# Nanobody replacements against a hemerythrin-like protein

The target is a hemerythrin-like domain-containing protein from Rhodospirillales.

Target sequence: MIEINFPPLDSDHRFLMAMLDELARAAREGADANLLEDQSLEVTASLESHFAKEERMLEECLDAKRGQHMARHAELLDSMSAMNGAVLSALGPVGAYERVMSFANELALEVAAFDLEAAPGILALQKS

Starting nanobody, numbered sequentially along the chain: EVQLVESGGGLVQAGGSLRLSCVASGIKKSHRQQAWYRQPPGNERDWVATIYYRIYFYADSVKGRFTVSRDNAKNTLYLQMNSLEPEDTATYYCWDFRGEIWGQGTLVTVSS

Computed backbone of the complex, before any changes:
Amino acid sequence: MIEINFPPLDSDHRFLMAMLDELARAAREGADANLLEDQSLEVTASLESHFAKEERMLEECLDAKRGQHMARHAELLDSMSAMNGAVLSALGPVGAYERVMSFANELALEVAAFDLEAAPGILALQKS
Amino acid sequence: EVQLVESGGGLVQAGGSLRLSCVASGIKKSHRQQAWYRQPPGNERDWVATIYYRIYFYADSVKGRFTVSRDNAKNTLYLQMNSLEPEDTATYYCWDFRGEIWGQGTLVTVSS
Repeated sequence: MIEINFPPLDSDHRFLMAMLDELARAAREGADANLLEDQSLEVTASLESHFAKEERMLEECLDAKRGQHMARHAELLDSMSAMNGAVLSALGPVGAYERVMSFANELALEVAAFDLEAAPGILALQKS
Repeated sequence: EVQLVESGGGLVQAGGSLRLSCVASGIKKSHRQQAWYRQPPGNERDWVATIYYRIYFYADSVKGRFTVSRDNAKNTLYLQMNSLEPEDTATYYCWDFRGEIWGQGTLVTVSS
């Protein structure tokens, strides 16, 4: 079990945002569908790993809103998976860029909600 | 089927350097998000560094001393470890996020 530390979760969030920025940039530059698919799959894998970590933390602290966070995680994973290479290619460079950035904003809202609602309780249980 | 094999571990004196490799097989040529973790004796597995494309992140404990890199042509992940300290003694593992698979590990022992 990985010991929970608030700074490490912030690092995960920054890494995910950087990955999304790279996908958006590749889309804006007109990358082909195969490259966009590859990058989309990598973001999905990272997001799955990150949400699994957060969900374990939520369960361990018996957070009162954990069901809401898990539901938002599932919605975000569905949205990310839907941004596959074929979809992004069909939208064209500007449309794909906007779709990726829209998703990044939705993810940032969940990160902010997690920081406000869940992280203090998780840190209190993990303190030393 | 994705397989990861770490190598390059061994015994080294404090202040020394080692370079670890993780060769991936069963992967198409692609930019993979991969990471190094380490498990000190009797302790939990700790994150060390992650690389994706040109994005690099390091744990604070190794920042400035360790460098992660990837040779896409060889499907090989590297960890250059400099200024090694006894606290760096651990089994080092590579992780592939999309494959959800660990390597078998390579032991690094740093003696004082």

Every structure and every effect on binding described here is a computer prediction, not a measurement.

## CDR1 and CDR2

Round 1 tries S30T/I51V. The binder's Ser30, in CDR1, grazes target Asp38, and its Ile51, in CDR2, grazes target Phe15. The pair is disfavored by the calculation, and the starting sequence remains the working design. The variant has no reliable placement on the target, a result that such faint contacts do not explain.

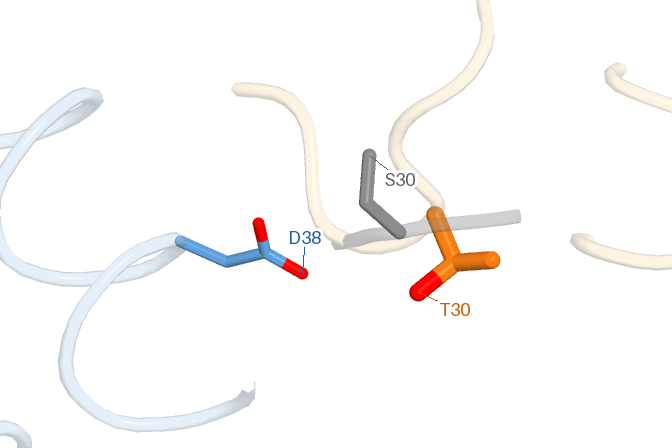
S30T near target Asp38, with the old side chain in gray, the new one in orange and target residues in blue. Dashes in these pictures mark polar contacts in a single prediction; the text goes by what most predictions agree on, which may be fewer bonds.

Round 2 makes Y53T/R54K. Binder Tyr53 rests against target Glu22, while binder Arg54 forms a salt bridge with that glutamate, close to the like charge of target Arg25. Computed binding goes down sharply, and no dependable complex emerges. Lysine keeps the charge but lacks arginine's broad hydrogen-bonding group, and threonine is much smaller than tyrosine, so either could loosen the hold on Glu22.

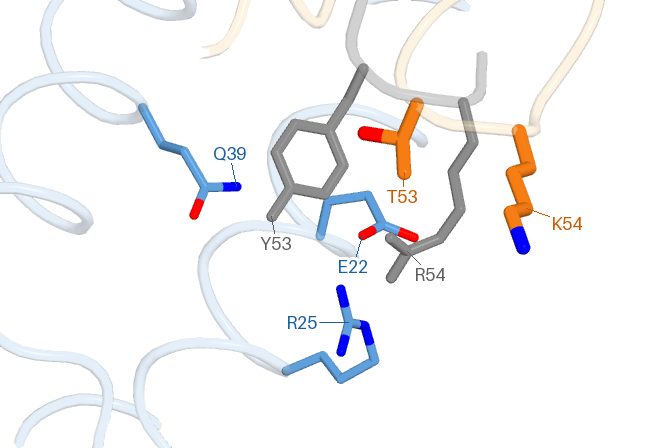
Y53T/R54K with target Glu22, Arg25 and Gln39.

Round 3 tests Y53I/F57M, exchanging the binder's tyrosine beside target Glu22 and the phenylalanine that lies against target Arg14 and Phe15. The modelled interaction gets stronger, and both replacements enter the working design. Ile53 meets target Gln39, and Met57 keeps the Phe15 contact. Binder Gln33 loses its contact with target Met19 and hydrogen bonds to target Glu42, but the framework gains a foothold: binder Glu44 touches target Glu3, and binder Arg45 and Trp47 form backbone-to-backbone hydrogen bonds with target Glu3 and Asn5, respectively. Removing the rings may let the nanobody settle against this strand, though neither replacement can be credited alone.

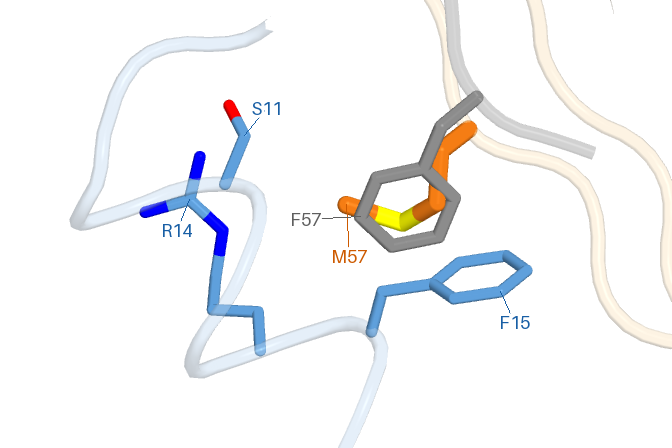
F57M with target Ser11, Arg14 and Phe15.

Round 4 applies H31N/Y56I to binder positions that make no lasting contact with the target. The variant is superior by the score and becomes the working design. Asn31 only brushes target Glu42, and Ile56 only brushes target Phe15. Elsewhere, binder Gln33 regains target Met19 and a backbone hydrogen bond to Glu42, and binder Ile55 reaches Met19. Binder Tyr52 gives up a hydrogen bond to Glu42, and binder Arg54 and Ile55 lose packing against target Glu22. The benefit is probably indirect, through a better seating of the loops.

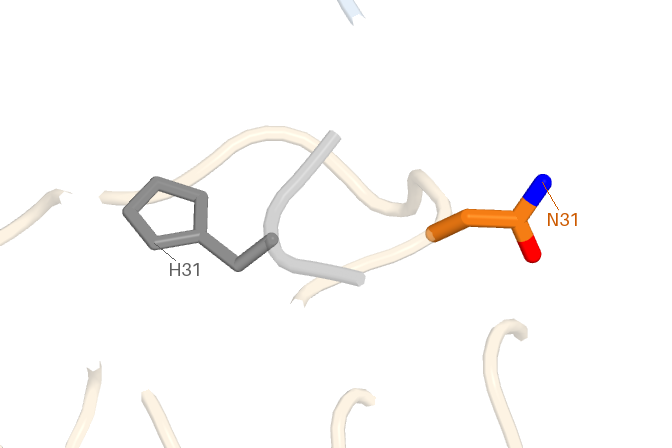
H31N, with the old binder laid onto the new pose and no target residue near enough to draw.

Round 5 takes S30T by itself, where the binder's serine still skims target Asp38. Computed binding is essentially unchanged, so Ser30 stays. Threonine makes the same glancing contact, suggesting that an extra methyl group matters little at this edge.

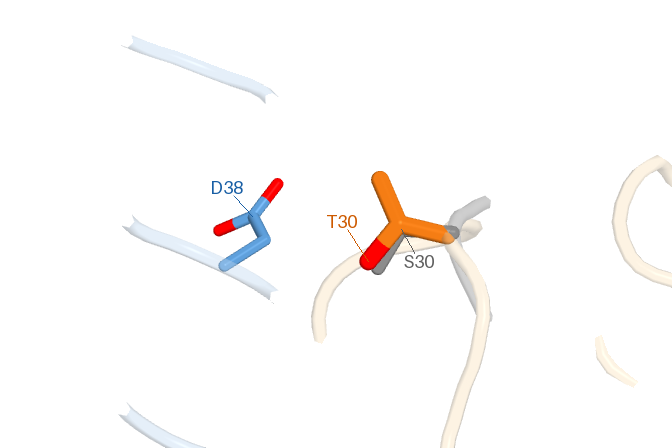
S30T beside target Asp38.

## CDR3 and the surface around target Phe15 and Glu42

Round 6 introduces F97Q in CDR3, where the binder's phenylalanine leans on target Ser49. This variant is expected to be a stronger binder, and Gln97 joins the working design. The new side chain lies against target Ala45. This patch of helix offers small residues, Ala45, Ser46 and Ser49, and a flexible polar side chain plausibly suits it better than a rigid, greasy ring.

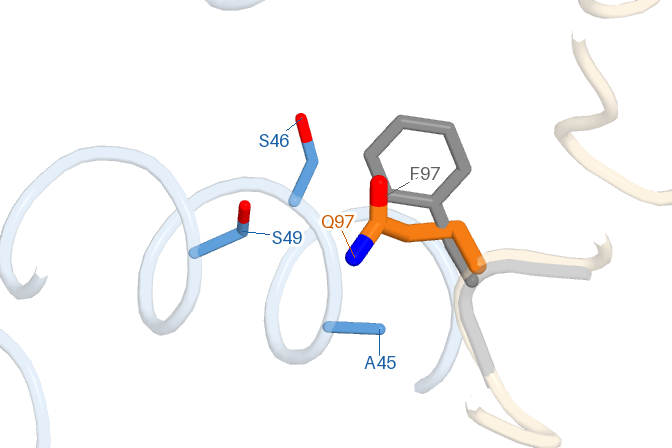
F97Q with target Ala45, Ser46 and Ser49.

Round 7 combines Y52V/R98M. Binder Tyr52 lies against target Phe15, Met19 and Glu42. Binder Arg98 runs along target Leu41, Glu42 and Ala45, forming a salt bridge with Glu42 and a hydrogen bond to the backbone of target Asp38. The calculation strongly disfavors the pair and finds no convincing arrangement of the complex. Valine is probably too short to span the tyrosine's partners, and methionine lacks arginine's charge and hydrogen-bond donors. Their separate costs are unknown.

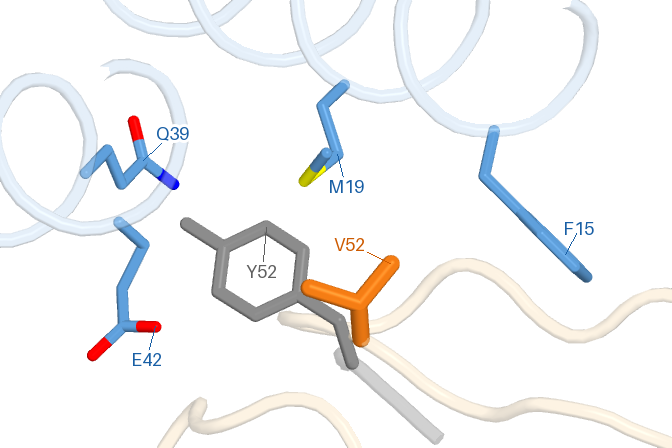
Y52V with target Phe15, Met19, Gln39 and Glu42.

Round 8 makes R32K/Q33E in CDR1. Binder Arg32 has a salt bridge with target Glu42. Binder Gln33 touches target Phe15 and Met19, and hydrogen-bonds to target Ser46 and, through backbone, to Glu42. The modelled interaction gets much weaker, leaving the binder's position uncertain. A likely cause is the new negative charge near Glu42, although lysine may also be a poor substitute for arginine.

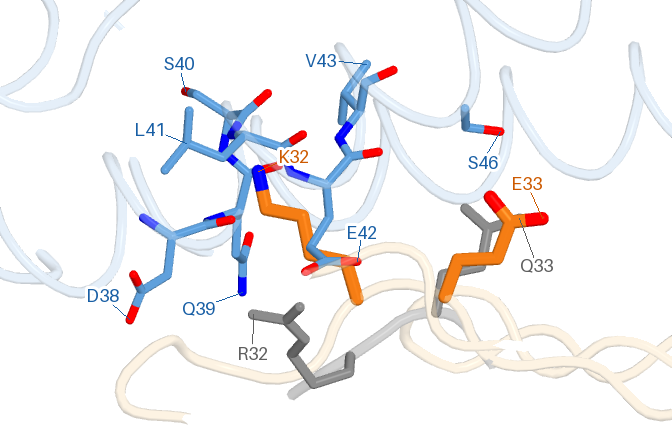
R32K/Q33E laid onto the earlier design's pose, with target residues from Asp38 to Val43 and Ser46.

Round 9 tries Y52V/I55L. Binder Tyr52 spans target Phe15, Met19 and Glu42, and binder Ile55 sits against target Phe15, Ala18 and Met19. The result is far inferior by the score, with no trustworthy binding mode. Y52V is shared with round 7, which casts suspicion on losing the tyrosine, but the leucine may contribute too.

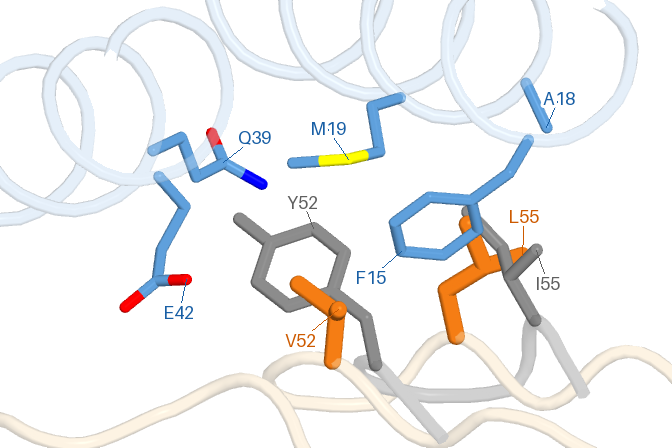
Y52V/I55L with target Phe15, Ala18, Met19, Gln39 and Glu42.

Round 10 tests N31E/T50S. Binder Asn31 lightly touches target Glu42, and binder Thr50 contacts target Phe15. The calculation shows no real preference, so the working design stands. Glu31 remains marginal and Ser50 still meets Phe15, while binder Met57 loses a contact with target Pro7. Position 31 seems peripheral enough to accept a negative charge, and the methyl of Thr50 appears dispensable.

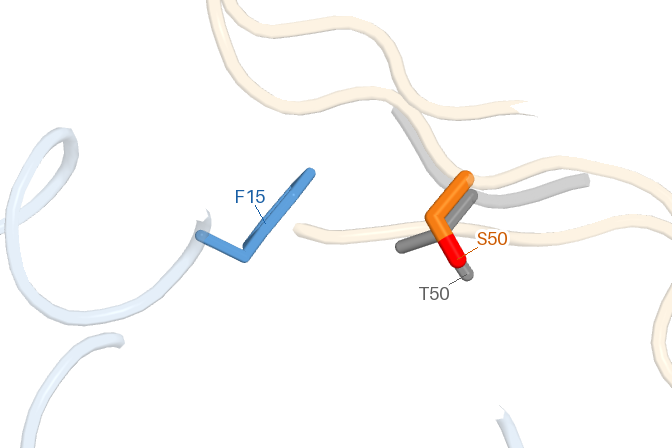
T50S with target Phe15.

Round 11 makes Q97G, removing the binder side chain that rests on target Ala45. Computed binding goes down steeply. Glycine hardly reaches Ala45, and the losses spread: binder Arg32 drops its salt bridge with target Glu42, binder Gln33 leaves target Met19, and binder Met57 leaves target Pro7. A new hydrogen bond from binder Glu44 to target Asn5 does not compensate. Glycine probably leaves a gap and makes CDR3 floppier, unsettling its neighbors.

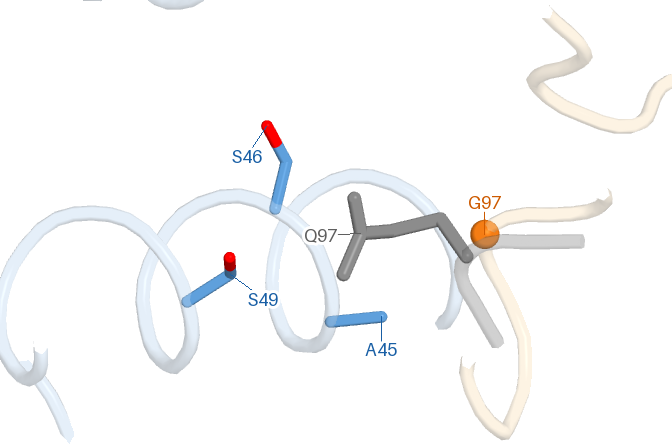
Q97G with target Ala45, Ser46 and Ser49.

Round 12 applies S30R/I51E to the binder residues that skim target Asp38 and Phe15, respectively. This variant is expected to be a weaker binder. Arg30 finds no stable partner, Glu51 stays at the fringe of Phe15, and binder Met57 again loses target Pro7. The contacts explain little, but position 51 usually faces into a nanobody's core, where a charge could disturb CDR2.

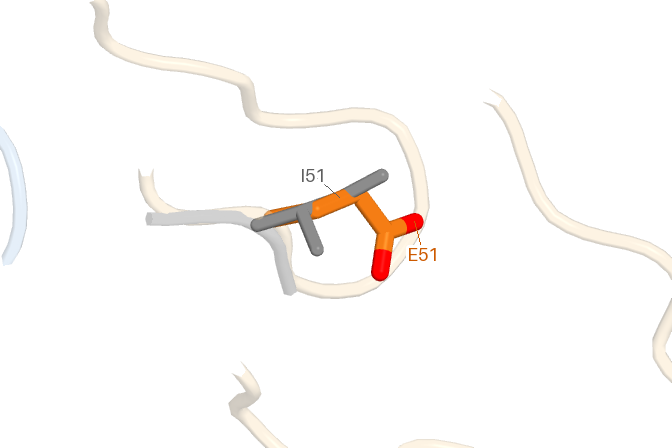
I51E, with no target residue near enough to draw.

Round 13 pairs T50R/R98Y. Binder Thr50 touches target Phe15, and binder Arg98 engages target Asp38, Leu41, Glu42 and Ala45. The pair is heavily disfavored by the calculation, and the binder shifts position. Arg50 keeps Phe15 and adds hydrogen bonds to target Ser11 and a salt bridge with target Asp12, but Tyr98 holds on to nothing. Binder Lys29 now pairs with target Asp38 and Glu42, while binder Arg32, Gln33 and Tyr37 lose target Glu42, Met19 and Ile4, respectively. The new salt bridges apparently cannot repay the loss of Arg98 and the original seating.

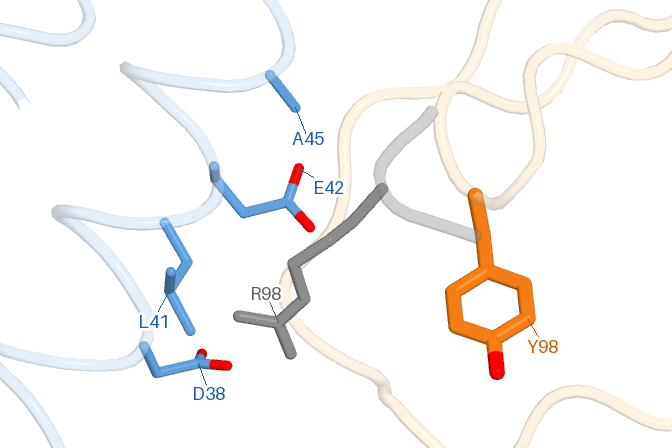
R98Y with target Asp38, Leu41, Glu42 and Ala45.

Round 14 makes Y52F/I55D, altering binder residues that both cover target Phe15 and Met19. The modelled interaction gets far weaker, and the complex cannot be placed with confidence. Aspartate brings a charge to a hydrophobic patch close to acidic target Glu22, a plausible cause. Phenylalanine removes only the tyrosine's hydroxyl, whose importance this pair cannot establish.

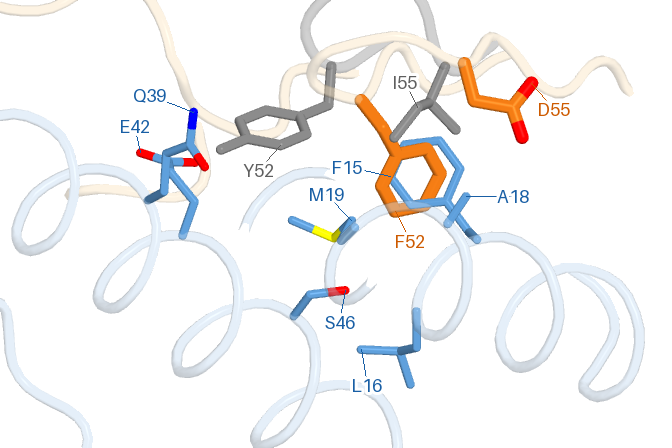
Y52F/I55D laid onto the earlier design's pose, with target residues including Phe15, Ala18, Met19 and Glu42.

Round 15 tries Y52S/R98Y, replacing the binder's ring over target Phe15 and Met19 and its arginine paired with target Glu42. A much weaker binder is expected, and no well-defined complex results. Serine offers little surface and tyrosine no positive charge, so both parts of the site probably suffer.

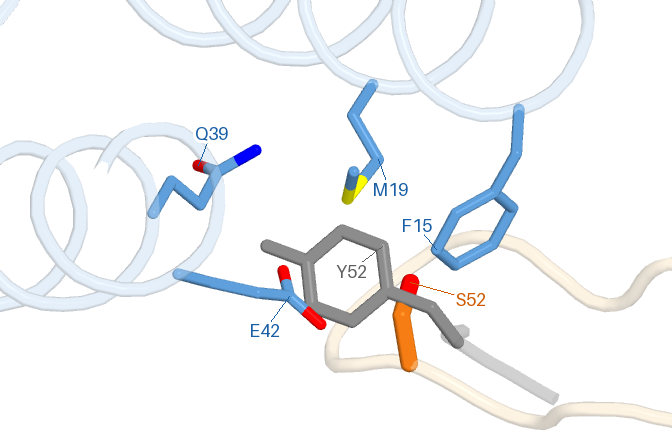
Y52S with target Phe15, Met19, Gln39 and Glu42.

Round 16 tests I51V/I55Y. Binder Ile51 grazes target Phe15, and binder Ile55 covers target Phe15, Ala18 and Met19. The variant is level by the score and is not carried forward. Val51 remains marginal, while Tyr55 keeps Phe15 and Ala18 and trades Met19 for target Glu22. Position 55 therefore seems to have room for a larger uncharged side chain.

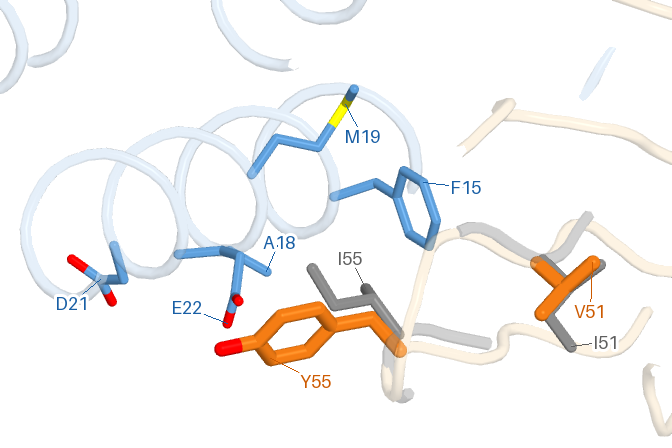
I51V/I55Y with target Phe15, Ala18, Met19, Asp21 and Glu22.

Round 17 combines Q33L/M57D. Binder Gln33 contacts target Phe15, Met19, Glu42 and Ser46, and binder Met57 lies along target Pro7, Ser11 and Phe15. Computed binding holds steady, and the working design is kept. Leu33 retains those contacts except the hydrogen bond to Ser46, while Asp57 touches only Phe15. Binder Gln97 gains hydrogen bonds to target Glu42 and Ser46, perhaps offsetting binder Arg32's lost salt bridge and binder Arg98's departure from target Ala45.

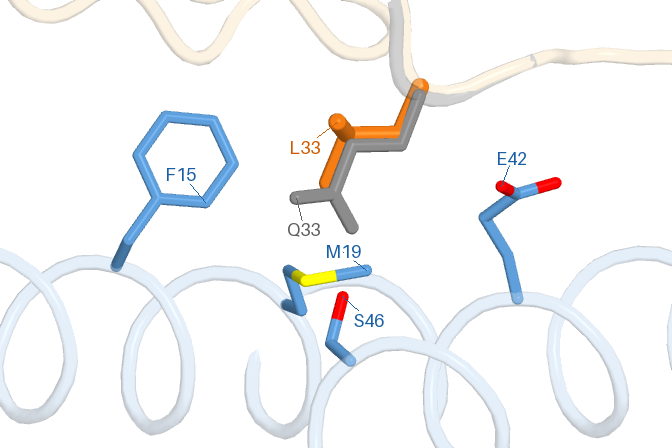
Q33L with target Phe15, Met19, Glu42 and Ser46.

Round 18 makes Q97G/R98I, changing the binder's glutamine against target Ala45 and its arginine along target Asp38, Leu41, Glu42 and Ala45. The variant is inferior by the score and is set aside. Neither new residue keeps a steady contact. Binder Arg32 loses its salt bridge with Glu42, and binder Gln33 loses target Met19 and exchanges its backbone hydrogen bond to Glu42 for a side-chain one. Binder Lys29 now pairs with Glu42, which may explain why the drop is smaller than with Q97G alone.

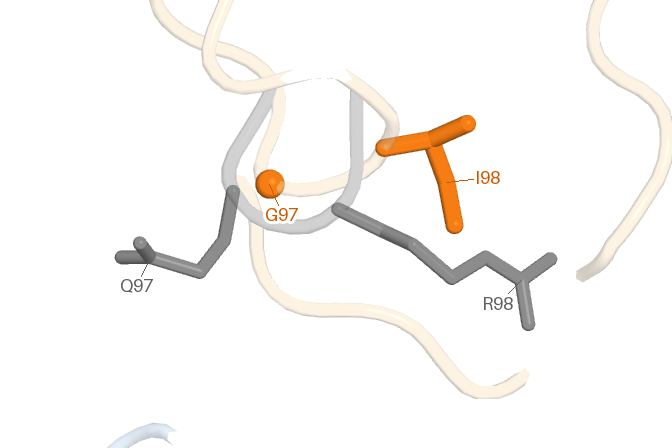
Q97G/R98I, with the old binder laid onto the new pose and no target residue near enough to draw.

## The whole interface

The best design overall is the working design from round 6, carrying H31N/Y53I/Y56I/F57M/F97Q. It is far superior to the start by the score, and its interface is predicted with confidence.

Final sequence: EVQLVESGGGLVQAGGSLRLSCVASGIKKSNRQQAWYRQPPGNERDWVATIYIRIIMYADSVKGRFTVSRDNAKNTLYLQMNSLEPEDTATYYCWDQRGEIWGQGTLVTVSS

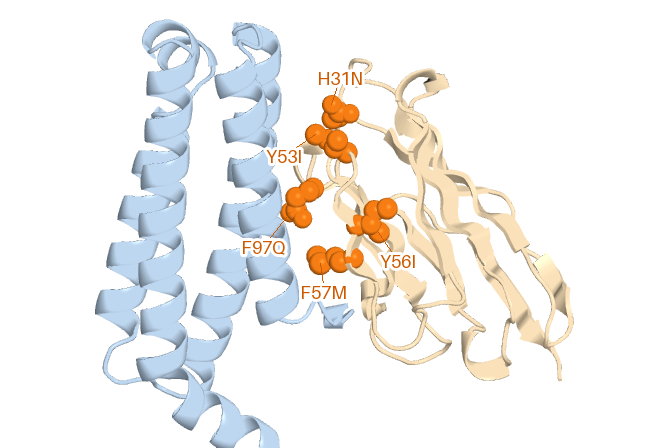
The final complex, with the target in pale blue, the binder in pale orange and the side chains that differ from the start as orange spheres.

The predictions favor a binder that covers the hydrophobic patch at target Phe15, Ala18 and Met19, here chiefly with binder Gln33, Thr50, Tyr52, Ile55 and Met57. Position 33 accepts glutamine or leucine, position 50 a small hydroxyl-bearing residue, and position 55 isoleucine or tyrosine. Tyr52 is best kept: every variant lacking it is strongly disfavored, although it is never replaced alone.

The acidic residues around that patch appear to call for positive partners, with binder Arg32 and Arg98 at target Glu42 and binder Arg54 at target Glu22. All variants lacking Arg98 are disfavored, again always alongside another replacement. The clearest single-position evidence is at binder position 97, facing target Ala45, where glutamine is favored over both phenylalanine and glycine.

The favored designs also lay their framework along the target's N-terminal segment. Binder Arg45 and Trp47 pair backbone to backbone with the strand from target Glu3 to Asn5, supported by binder Tyr37, Glu44, Asp46 and Trp102.

The predictions argue against glycine at binder position 97 and, less directly, against acidic side chains at 33, 51 and 55. They also caution against assuming that lysine can stand in for arginine, or adding salt bridges at the expense of the existing fit.